Nanobody recognition of a Flavobacterium PrcB family protein

The target is a protease complex subunit of the PrcB family from Flavobacterium: MKQIITILSILLLLTSCSNDEQEETAVTFSVIAQDDQFNGDYNNPKINLVINNEAEWNTLKEKMSSYSVSTLKETEIDFTKYQIIAVFDEIRMSSGYSIEVTKVAENEHNRFVQIENFNPGGLSSIITQPFQIIKVSRSAKTVVFQQ

The starting nanobody, numbered sequentially along its chain as the target is: QVQLVESGGGPVEAGGSLRLSCAASGRTSSIGAMAWFRQAPGKEREFLSVLIRLLGTTSIADSVKGRFTMSRDPAKITVYLQMNGLKPEDTAVYYCAADTTYTAQGSENPGTYEDWGQGTQVTVSS

Predicted complex (target, then binder):
């Protein structure tokens, strides 16, 4: 008993500087929308959202322009089976920027969402806000965004 | 960084009302959420309410629902906490907090907020 507690304490100290939940399991997800024209409000923040119910989903859809709503591959989500993750870049001064979730993984306590920004070079000087919306299995785990 | 300044605290009689304000300045474009917390003597910080900037939604803790309301000034980076029906148990230092990297799941956790005001004292007498 005492040696087991000591070993666990030492292991926790050794892993304090690393994200050492070693046995992550990949989680599949589907992309519902990805674009750079969300709603034309250029005071919108950079933000990452986890949407777990219909009321929050409806609130997000109400903020979308008619164009951005038209990009949704699904408009009705069964929140007894799924959750929605929406990632929003900062406001950009040109086209050519994008943001996407590249990986979802989880351990027994956390779901990790890896986000990447891409800038392949914009062709027009318009103001944009890159975003992506994904659907993933419902989970009560804490979501941790990694970027 | 973001600077937060609370105001509107002070003494109030039980049953009375106060409106707290929190004005943000500095790099305010990075603010994704603003929240109210309070801390009574000898207690941990207690979540009261949060406003999520992109959605424009607010949520409020069950312990104060029906008495406290959070709102914002649409023309400014300023949030308010309207407190009605105050009780001696509401005596605390009230804090405003801002998150520049907000996630919806961490909004009640004080550790998710990077910037804090200095606090404003509310004292409710019987």
């Amino acid at each position: 008993m005492k040696q087991i507690i000591t070993i666990l304490s030492i292991l926790l100290l050794l892993t304090s500087c690393s994200n050492d939940e070693q046995e992550e399991t990949a989680v599949t997800f589907s992309v519902i929308a990805q674009d750079d024209q969300f709603n034309g409000d250029y005071n919108n923040p950079k933000i990452n959202l986890v949407i777990n119910n219909e009321a929050e989903w409806n609130t997000l859809k109400e903020k979308m322009s008619s164009y951005s709503v038209s990009t949704l591959k699904e408009t009705e989500i069964d929140f007894t089976k799924y959750q929605i993750i929406a990632v929003f870049d900062e406001i950009r001064m040109s086209s050519g920027y994008s943001i996407e979730v590249t990986k979802v993984a989880e351990n027994e306590h956390n779901r990790f969402v890896q986000i990447e920004n891409f800038n392949p070079g914009g062709l027009s000087s318009i103001i944009t806000q890159p975003f992506q919306i994904i659907k993933v299995s419902r989970s009560a785990k804490t979501v941790v965004f990694q970027q | 960084q973001v600077q937060l300044v609370e105001s509107g605290g002070g003494p109030v009689e039980a049953g009375g009302s106060l409106r707290l304000s929190c004005a943000a300045s500095g790099r305010t474009s990075s603010i994704g959420a603003m929240a109210w917390f309070r801390q009574a003597p000898g207690k941990e910080r207690e979540f009261l309410s949060v406003l999520i900037r992109l959605l424009g939604t607010t949520s409020i803790a069950d312990s104060v629902k029906g008495r406290f309301t959070m709102s914002r000034d649409p023309a400014k980076i300023t949030v308010y906490l309207q407190m009605n029906g105050l009780k001696p148990e509401d005596t605390a230092v009230y804090y405003c907090a801002a998150d520049t990297t907000y996630t919806a799941q961490g909004s009640e956790n004080p550790g998710t907020y990077e910037d804090w005001g200095q606090g404003t004292q509310v004292t409710v007498s019987s």

All structures here are computed models, and the binding outcomes are predicted from them rather than measured.

1. The first variant changes binder Leu54 to Ile and Gly56 to Arg, both in CDR2. Leu54 rests against target Asn44, Pro45, Ile47 and Phe88, while Gly56 grazes target Lys63. Following these mutations, the complex is predicted to be far less stable, and the starting design stays. No reliable binding mode emerges. The branching of Ile may fit poorly, or Arg may crowd and repel the target's lysine.

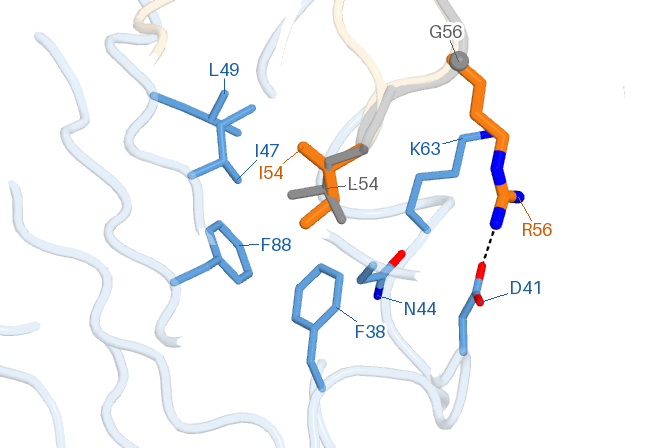
Leu54 to Ile and Gly56 to Arg near target Ile47, Lys63 and Phe88, with old side chains gray, new ones orange and target residues blue. Dashes in these pictures mark polar contacts in a single prediction; the text follows the consensus of the predictions, so the two can differ.

2. Binder Gly32 to Asp in CDR1 is paired with Tyr102 to Gly in CDR3. Both original residues lightly touch target Ile47, and Tyr102 also brushes Asn48. The predicted result is a large setback, and the pair is dropped. The model cannot place the binder with confidence. A charge beside nonpolar Ile47 could be costly, as could a more flexible CDR3.

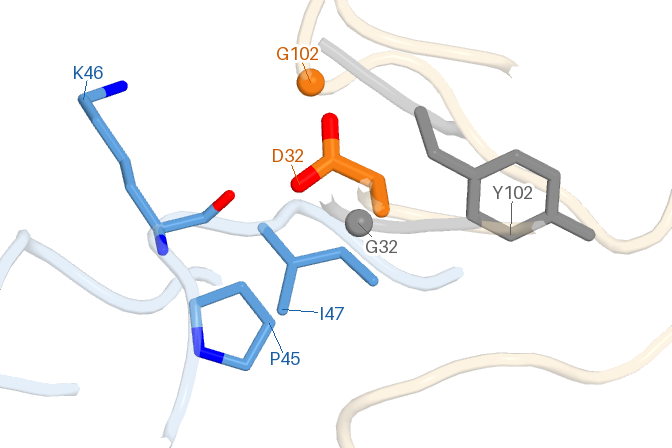
Gly32 to Asp and Tyr102 to Gly, with target Pro45, Lys46 and Ile47.

3. Binder Leu55 goes to Val and Tyr102 to Lys. Leu55 lies against Leu49 on a target strand and Thr59 and Leu60 on a helix; Tyr102 skims target Ile47 and Asn48. The mutations hurt predicted binding badly and are not kept. The binder's position becomes uncertain. Val may be too short to bridge strand and helix, and Lys brings charge toward a largely nonpolar patch.

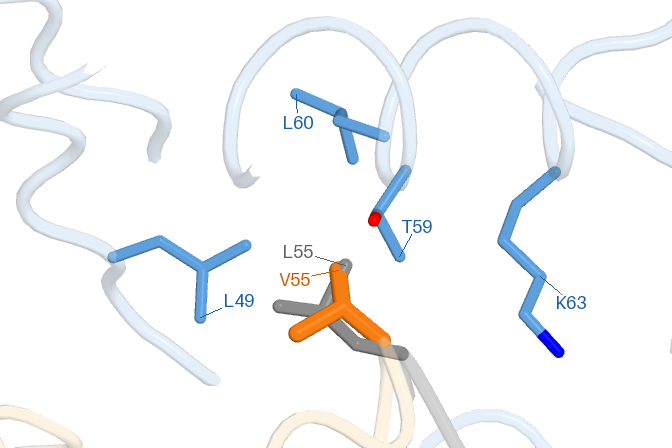
Leu55 to Val, with target Leu49, Thr59, Leu60 and Lys63.

4. In CDR3, binder Ala104 goes to Ser and Gly106 to Asn. Ala104 grazes target Asn48 and Val50, and Gly106 has no lasting contact. In this variant, predicted binding is stronger, making it the best design so far. Ser104 lightly touches target Val50 and Asn52, Asn106 reaches target Thr142, and binder Leu54 trades target Asn44 for Phe38. Small polar groups plausibly suit this edge of the site, though such faint contacts explain little.

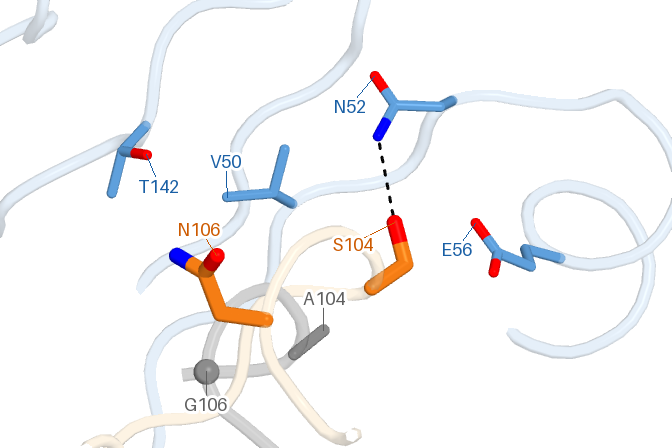
Ala104 to Ser and Gly106 to Asn, with target Val50, Asn52, Glu56 and Thr142.

5. Binder Ser29 to Val in CDR1 accompanies Thr103 to Tyr in CDR3. Ser29 brushes target Pro45 and Lys46, and Thr103 sits against target Val50. The modeled complex is much less stable, so variant 4 stands. Tyr103 meets target Ile47 instead, and Val29 grazes target Asn43 and Pro45. Binder Arg53 loses its packing on target Pro45, while Leu54 returns from Phe38 to Asn44. The large ring may push the binder out of register.

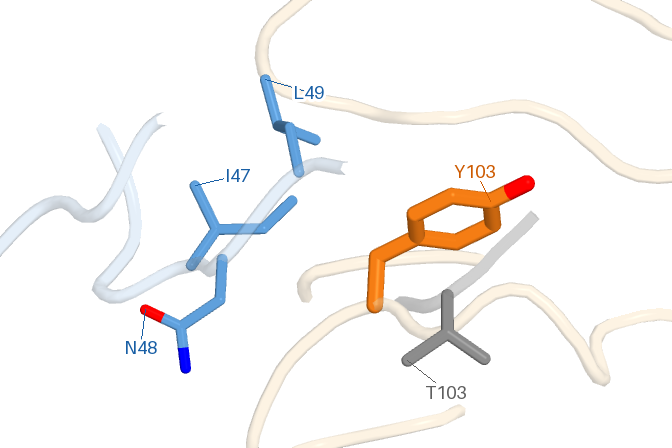
Thr103 to Tyr, with the old binder overlaid on the new pose, near target Ile47, Asn48 and Leu49.

6. Binder Ala33 in CDR1 and Ile52 in CDR2 both become Val. Ala33 makes no persistent contact, and Ile52 just reaches target Ile47 and Leu49. The prediction is a large improvement, and both mutations are carried forward. Val52 keeps those light contacts, and Val33 now brushes target Ile47. Binder Ser29 gains hydrogen bonds to target Glu90 and, backbone to backbone, Lys46; Leu54 exchanges target Pro45 for Asn44. Redistributing nonpolar bulk probably seats the loops better, though neither mutation can be credited alone.

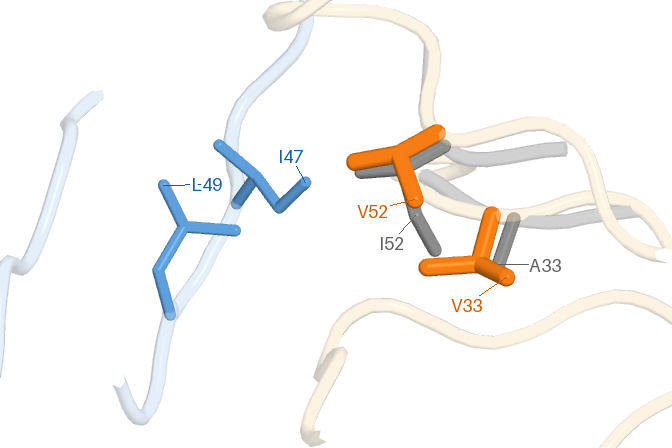
Ala33 to Val and Ile52 to Val, with target Ile47 and Leu49.

7. Binder Leu54 goes to Arg and Leu55 to Ile. Leu54 now nestles among target Phe38, Asn44, Ile47 and Phe88, and Leu55 against target Leu49, Thr59 and Leu60. The pair greatly harms predicted binding and is discarded. No dependable pose is found. Arg would put a charge among nonpolar side chains, and Ile, like Val earlier, branches close to the backbone and may fit position 55 poorly.

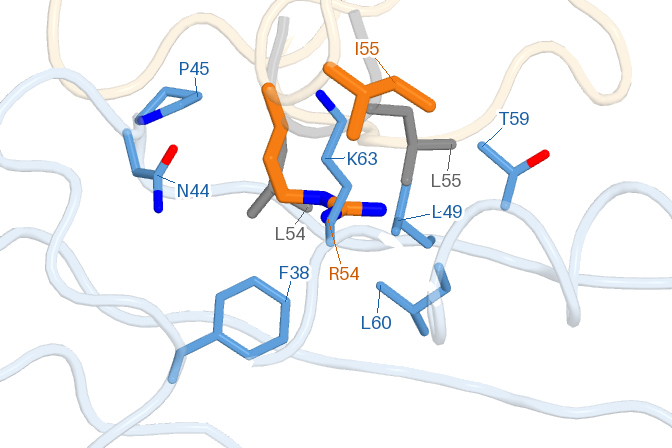
Leu54 to Arg and Leu55 to Ile, overlaid on the earlier pose, with target Phe38, Asn44, Leu49, Thr59 and Leu60.

8. Binder Arg53 goes to Trp in CDR2 and Thr100 to Glu in CDR3. Arg53 lies on target Pro45 and hydrogen-bonds to the backbone of Asn43. Thr100 contacts target Lys46 and Ile47 and pairs its backbone with that of Asn48. Predicted binding is far weaker than in variant 6, which is retained. Trp53 keeps only Pro45, Glu100 loses Ile47, and binder Leu55 comes off target Leu49. Added bulk at either position may disturb the neighboring packing.

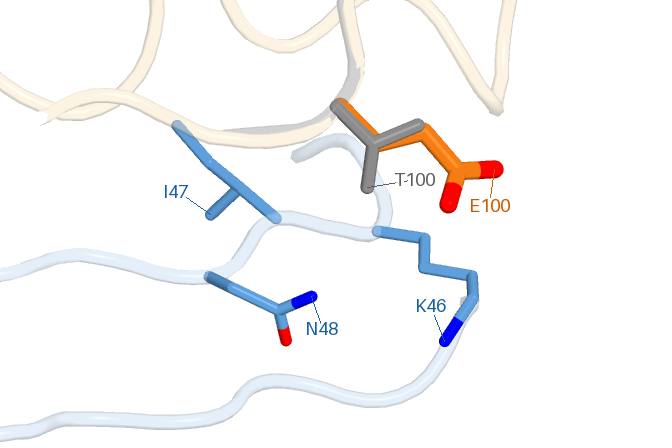
Thr100 to Glu, with target Lys46, Ile47 and Asn48.

9. Binder Ser30 to Ala in CDR1 is combined with Leu54 to Arg. Ser30 grazes target Lys46, while Leu54 occupies the patch around target Phe38, Ile47 and Phe88. The complex is predicted to be far less stable, and neither mutation is kept. The model settles on no clear arrangement. Since Ser30 is peripheral, a charge in the nonpolar patch is the likelier cause.

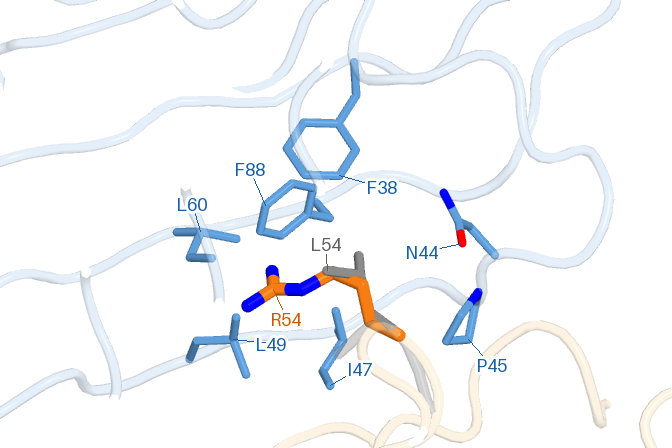
Leu54 to Arg, overlaid on the earlier pose, among target Phe38, Asn44, Ile47 and Phe88.

10. Binder Ser29 goes to Tyr, together with Leu54 to Arg. Ser29 hydrogen-bonds to target Glu90 and the Lys46 backbone, and Leu54 contacts the same nonpolar patch. The computed outcome is a severe setback, leaving variant 6 in place. The pose is again unresolved. Tyr29 may contribute, but the same result with different partner mutations points to Arg54.

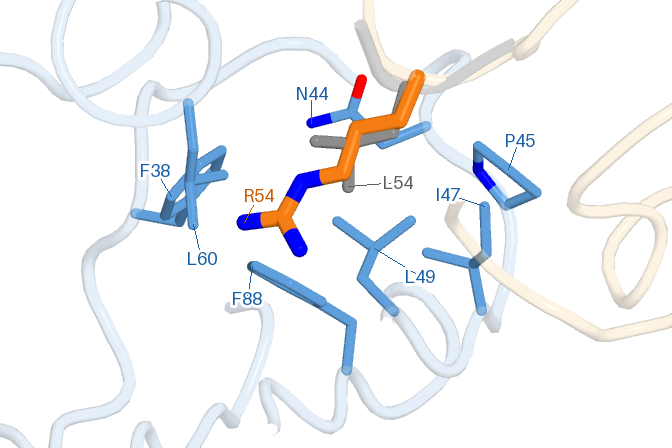
Leu54 to Arg, overlaid on the earlier pose, with target Phe38, Ile47, Leu49 and Phe88.

11. Binder Thr100 goes to Gly and Thr103 to Asp. Thr100 touches target Lys46 and Ile47 and bonds to the Asn48 backbone; Thr103 rests on target Val50 and hydrogen-bonds to Asn52. The mutations help predicted binding, giving a new best design so far. Gly100 keeps only the backbone bond, and Asp103 preserves the contacts of Thr. Binder Ser104 gains a hydrogen bond to target Asn52, while Ser29 loses its bond to target Glu90. Gly may ease the backbone pairing, or Asp may organize the polar contacts.

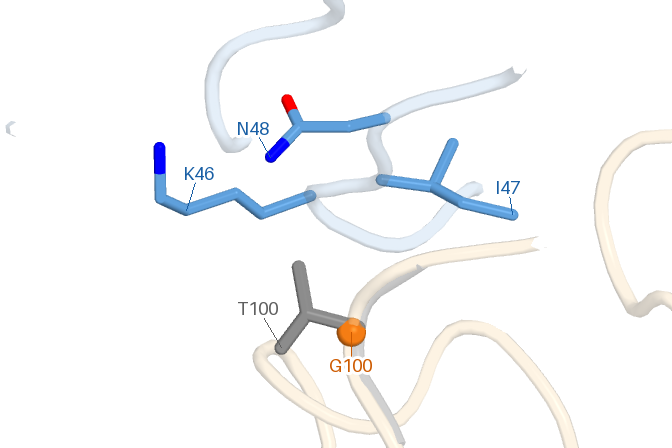
Thr100 to Gly, with target Lys46, Ile47 and Asn48.

12. Binder Gly100 goes to Lys and Tyr102 to Ile. Both original residues form backbone hydrogen bonds with target Asn48; Tyr102 also bonds to the Val50 backbone and leans on Leu49. Predicted binding is much weaker than in variant 11, which stays. These contacts all survive, but binder Leu55 loses target Leu49, as it did in the Glu100 variant. A long side chain at 100, or loss of the ring at 102, may unsettle that packing.

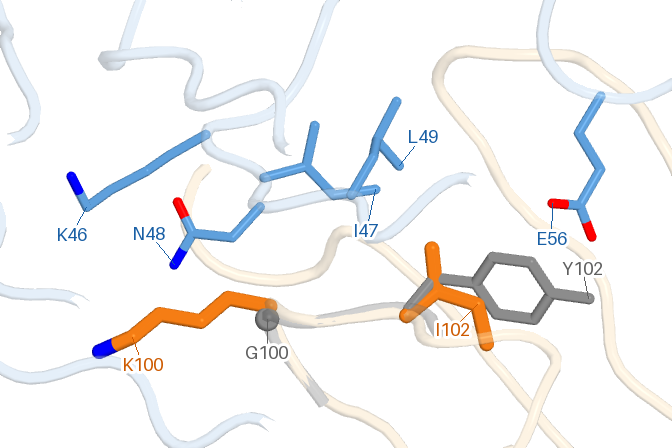
Gly100 to Lys and Tyr102 to Ile, with target Lys46, Asn48, Leu49 and Glu56.

13. In CDR3, binder Thr101 goes to Tyr and Tyr102 to Phe. Thr101 lies against target Asn48 and Phe145, and Tyr102 pairs with the target strand while touching Leu49. The modeled complex is about equally stable, so variant 11 is retained. Tyr101 keeps Phe145 but loses Asn48, and Phe102 reproduces the contacts of Tyr. The hydroxyl at 102 therefore seems dispensable, unless the mutations offset each other.

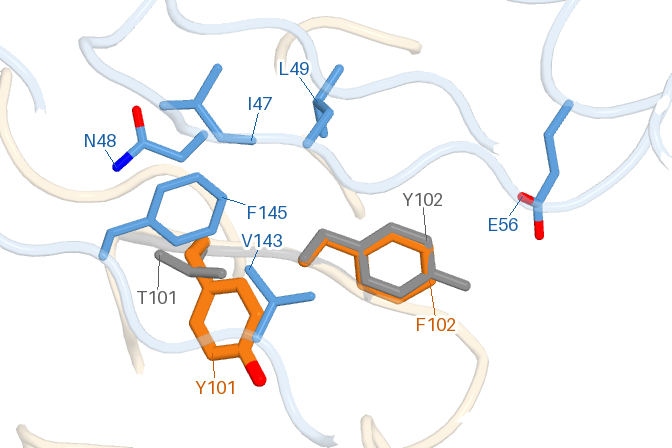
Thr101 to Tyr and Tyr102 to Phe, with target Asn48, Leu49, Val143 and Phe145.

14. Binder Ser30 goes to Arg and Arg53 to Ser. Ser30 skims target Lys46, while Arg53 rests on target Pro45 and bonds to the Asn43 backbone. The change is predicted to be roughly neutral and is not adopted. Arg30 still only grazes Lys46, and Ser53 gives up the hydrogen bond and most contact with Pro45. That bond apparently matters little, so its loss is unlikely to explain variant 8.

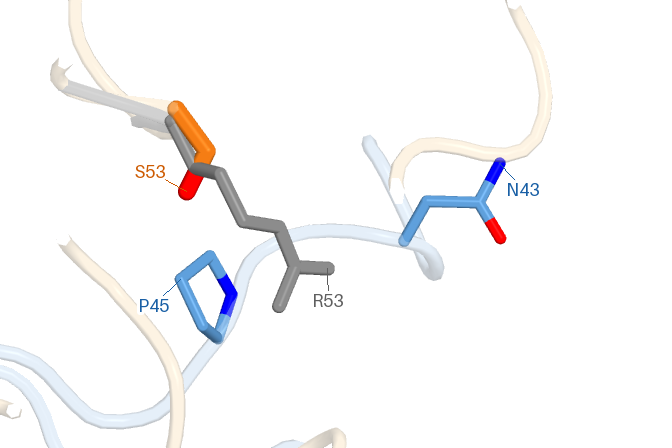
Arg53 to Ser, with target Asn43 and Pro45.

15. Binder Gly32 goes to Val and Leu55 to Gly. Gly32 lies close to target Pro45, Lys46 and Ile47, and Leu55 spans target Leu49, Thr59 and Leu60. The mutations sharply reduce predicted binding and are dropped. No trustworthy pose results. Gly55 removes a nonpolar anchor, and position 32 may lack room for any side chain, whether Val or Asp.

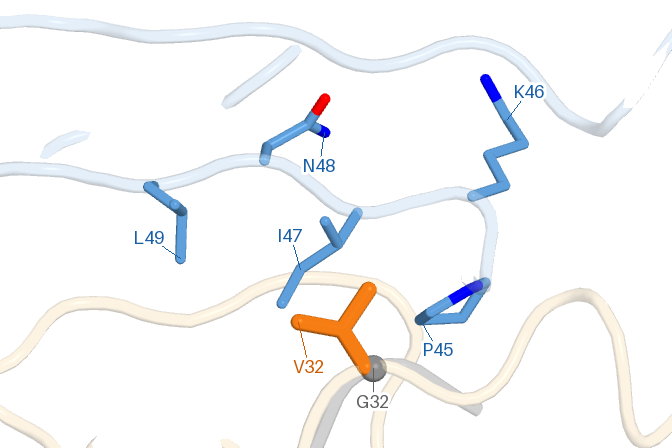
Gly32 to Val, overlaid on the earlier pose, with target Pro45, Lys46 and Ile47.

The best design overall is variant 11, which is predicted to bind far better than the starting nanobody and has a confidently modeled interface. It carries Ala33 to Val, Ile52 to Val, Thr100 to Gly, Thr103 to Asp, Ala104 to Ser and Gly106 to Asn.

Its sequence is: QVQLVESGGGPVEAGGSLRLSCAASGRTSSIGVMAWFRQAPGKEREFLSVLVRLLGTTSIADSVKGRFTMSRDPAKITVYLQMNGLKPEDTAVYYCAADGTYDSQNSENPGTYEDWGQGTQVTVSS

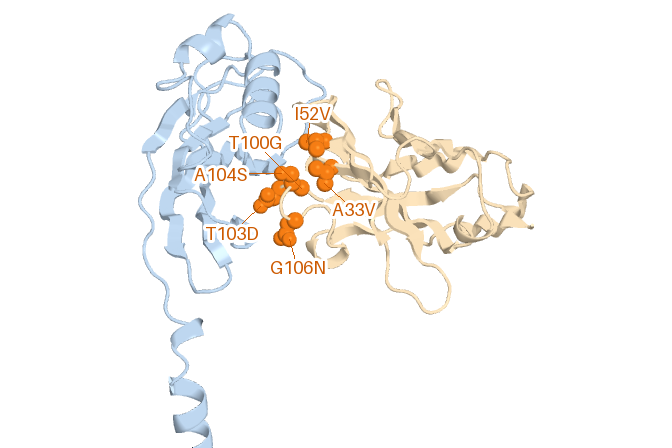
The final complex, with the target pale blue, the binder pale orange and side chains that differ from the start as orange spheres.

Against this target, the predictions favor a nonpolar anchor beside a paired backbone. Binder Leu54 fits among target Phe38, Asn44, Ile47 and Phe88, and Leu55 bridges target Leu49, Thr59 and Leu60. Binder positions 100 and 102 hydrogen-bond to the target strand at Asn48 and Val50, preferably with Gly at 100 and an aromatic ring at 102, while Ser29 bonds to the target's Lys46 backbone. Binder Asp103, Ser104 and Gln105 supply polar contacts around target Asn52, with Ser104 also reaching target Glu56 and Gln105 the Ser139 backbone. Val at binder positions 33 and 52 suits the surface by target Ile47, and positions 30, 53 and 101 appear more tolerant.

Because every mutation is tested in a pair, preferences at single positions remain inferences. The predictions argue against replacing either CDR2 leucine, especially with Arg at 54, and against a side chain at 32, a long charged residue at 100, loss of the ring at 102 or a bulky ring at 103.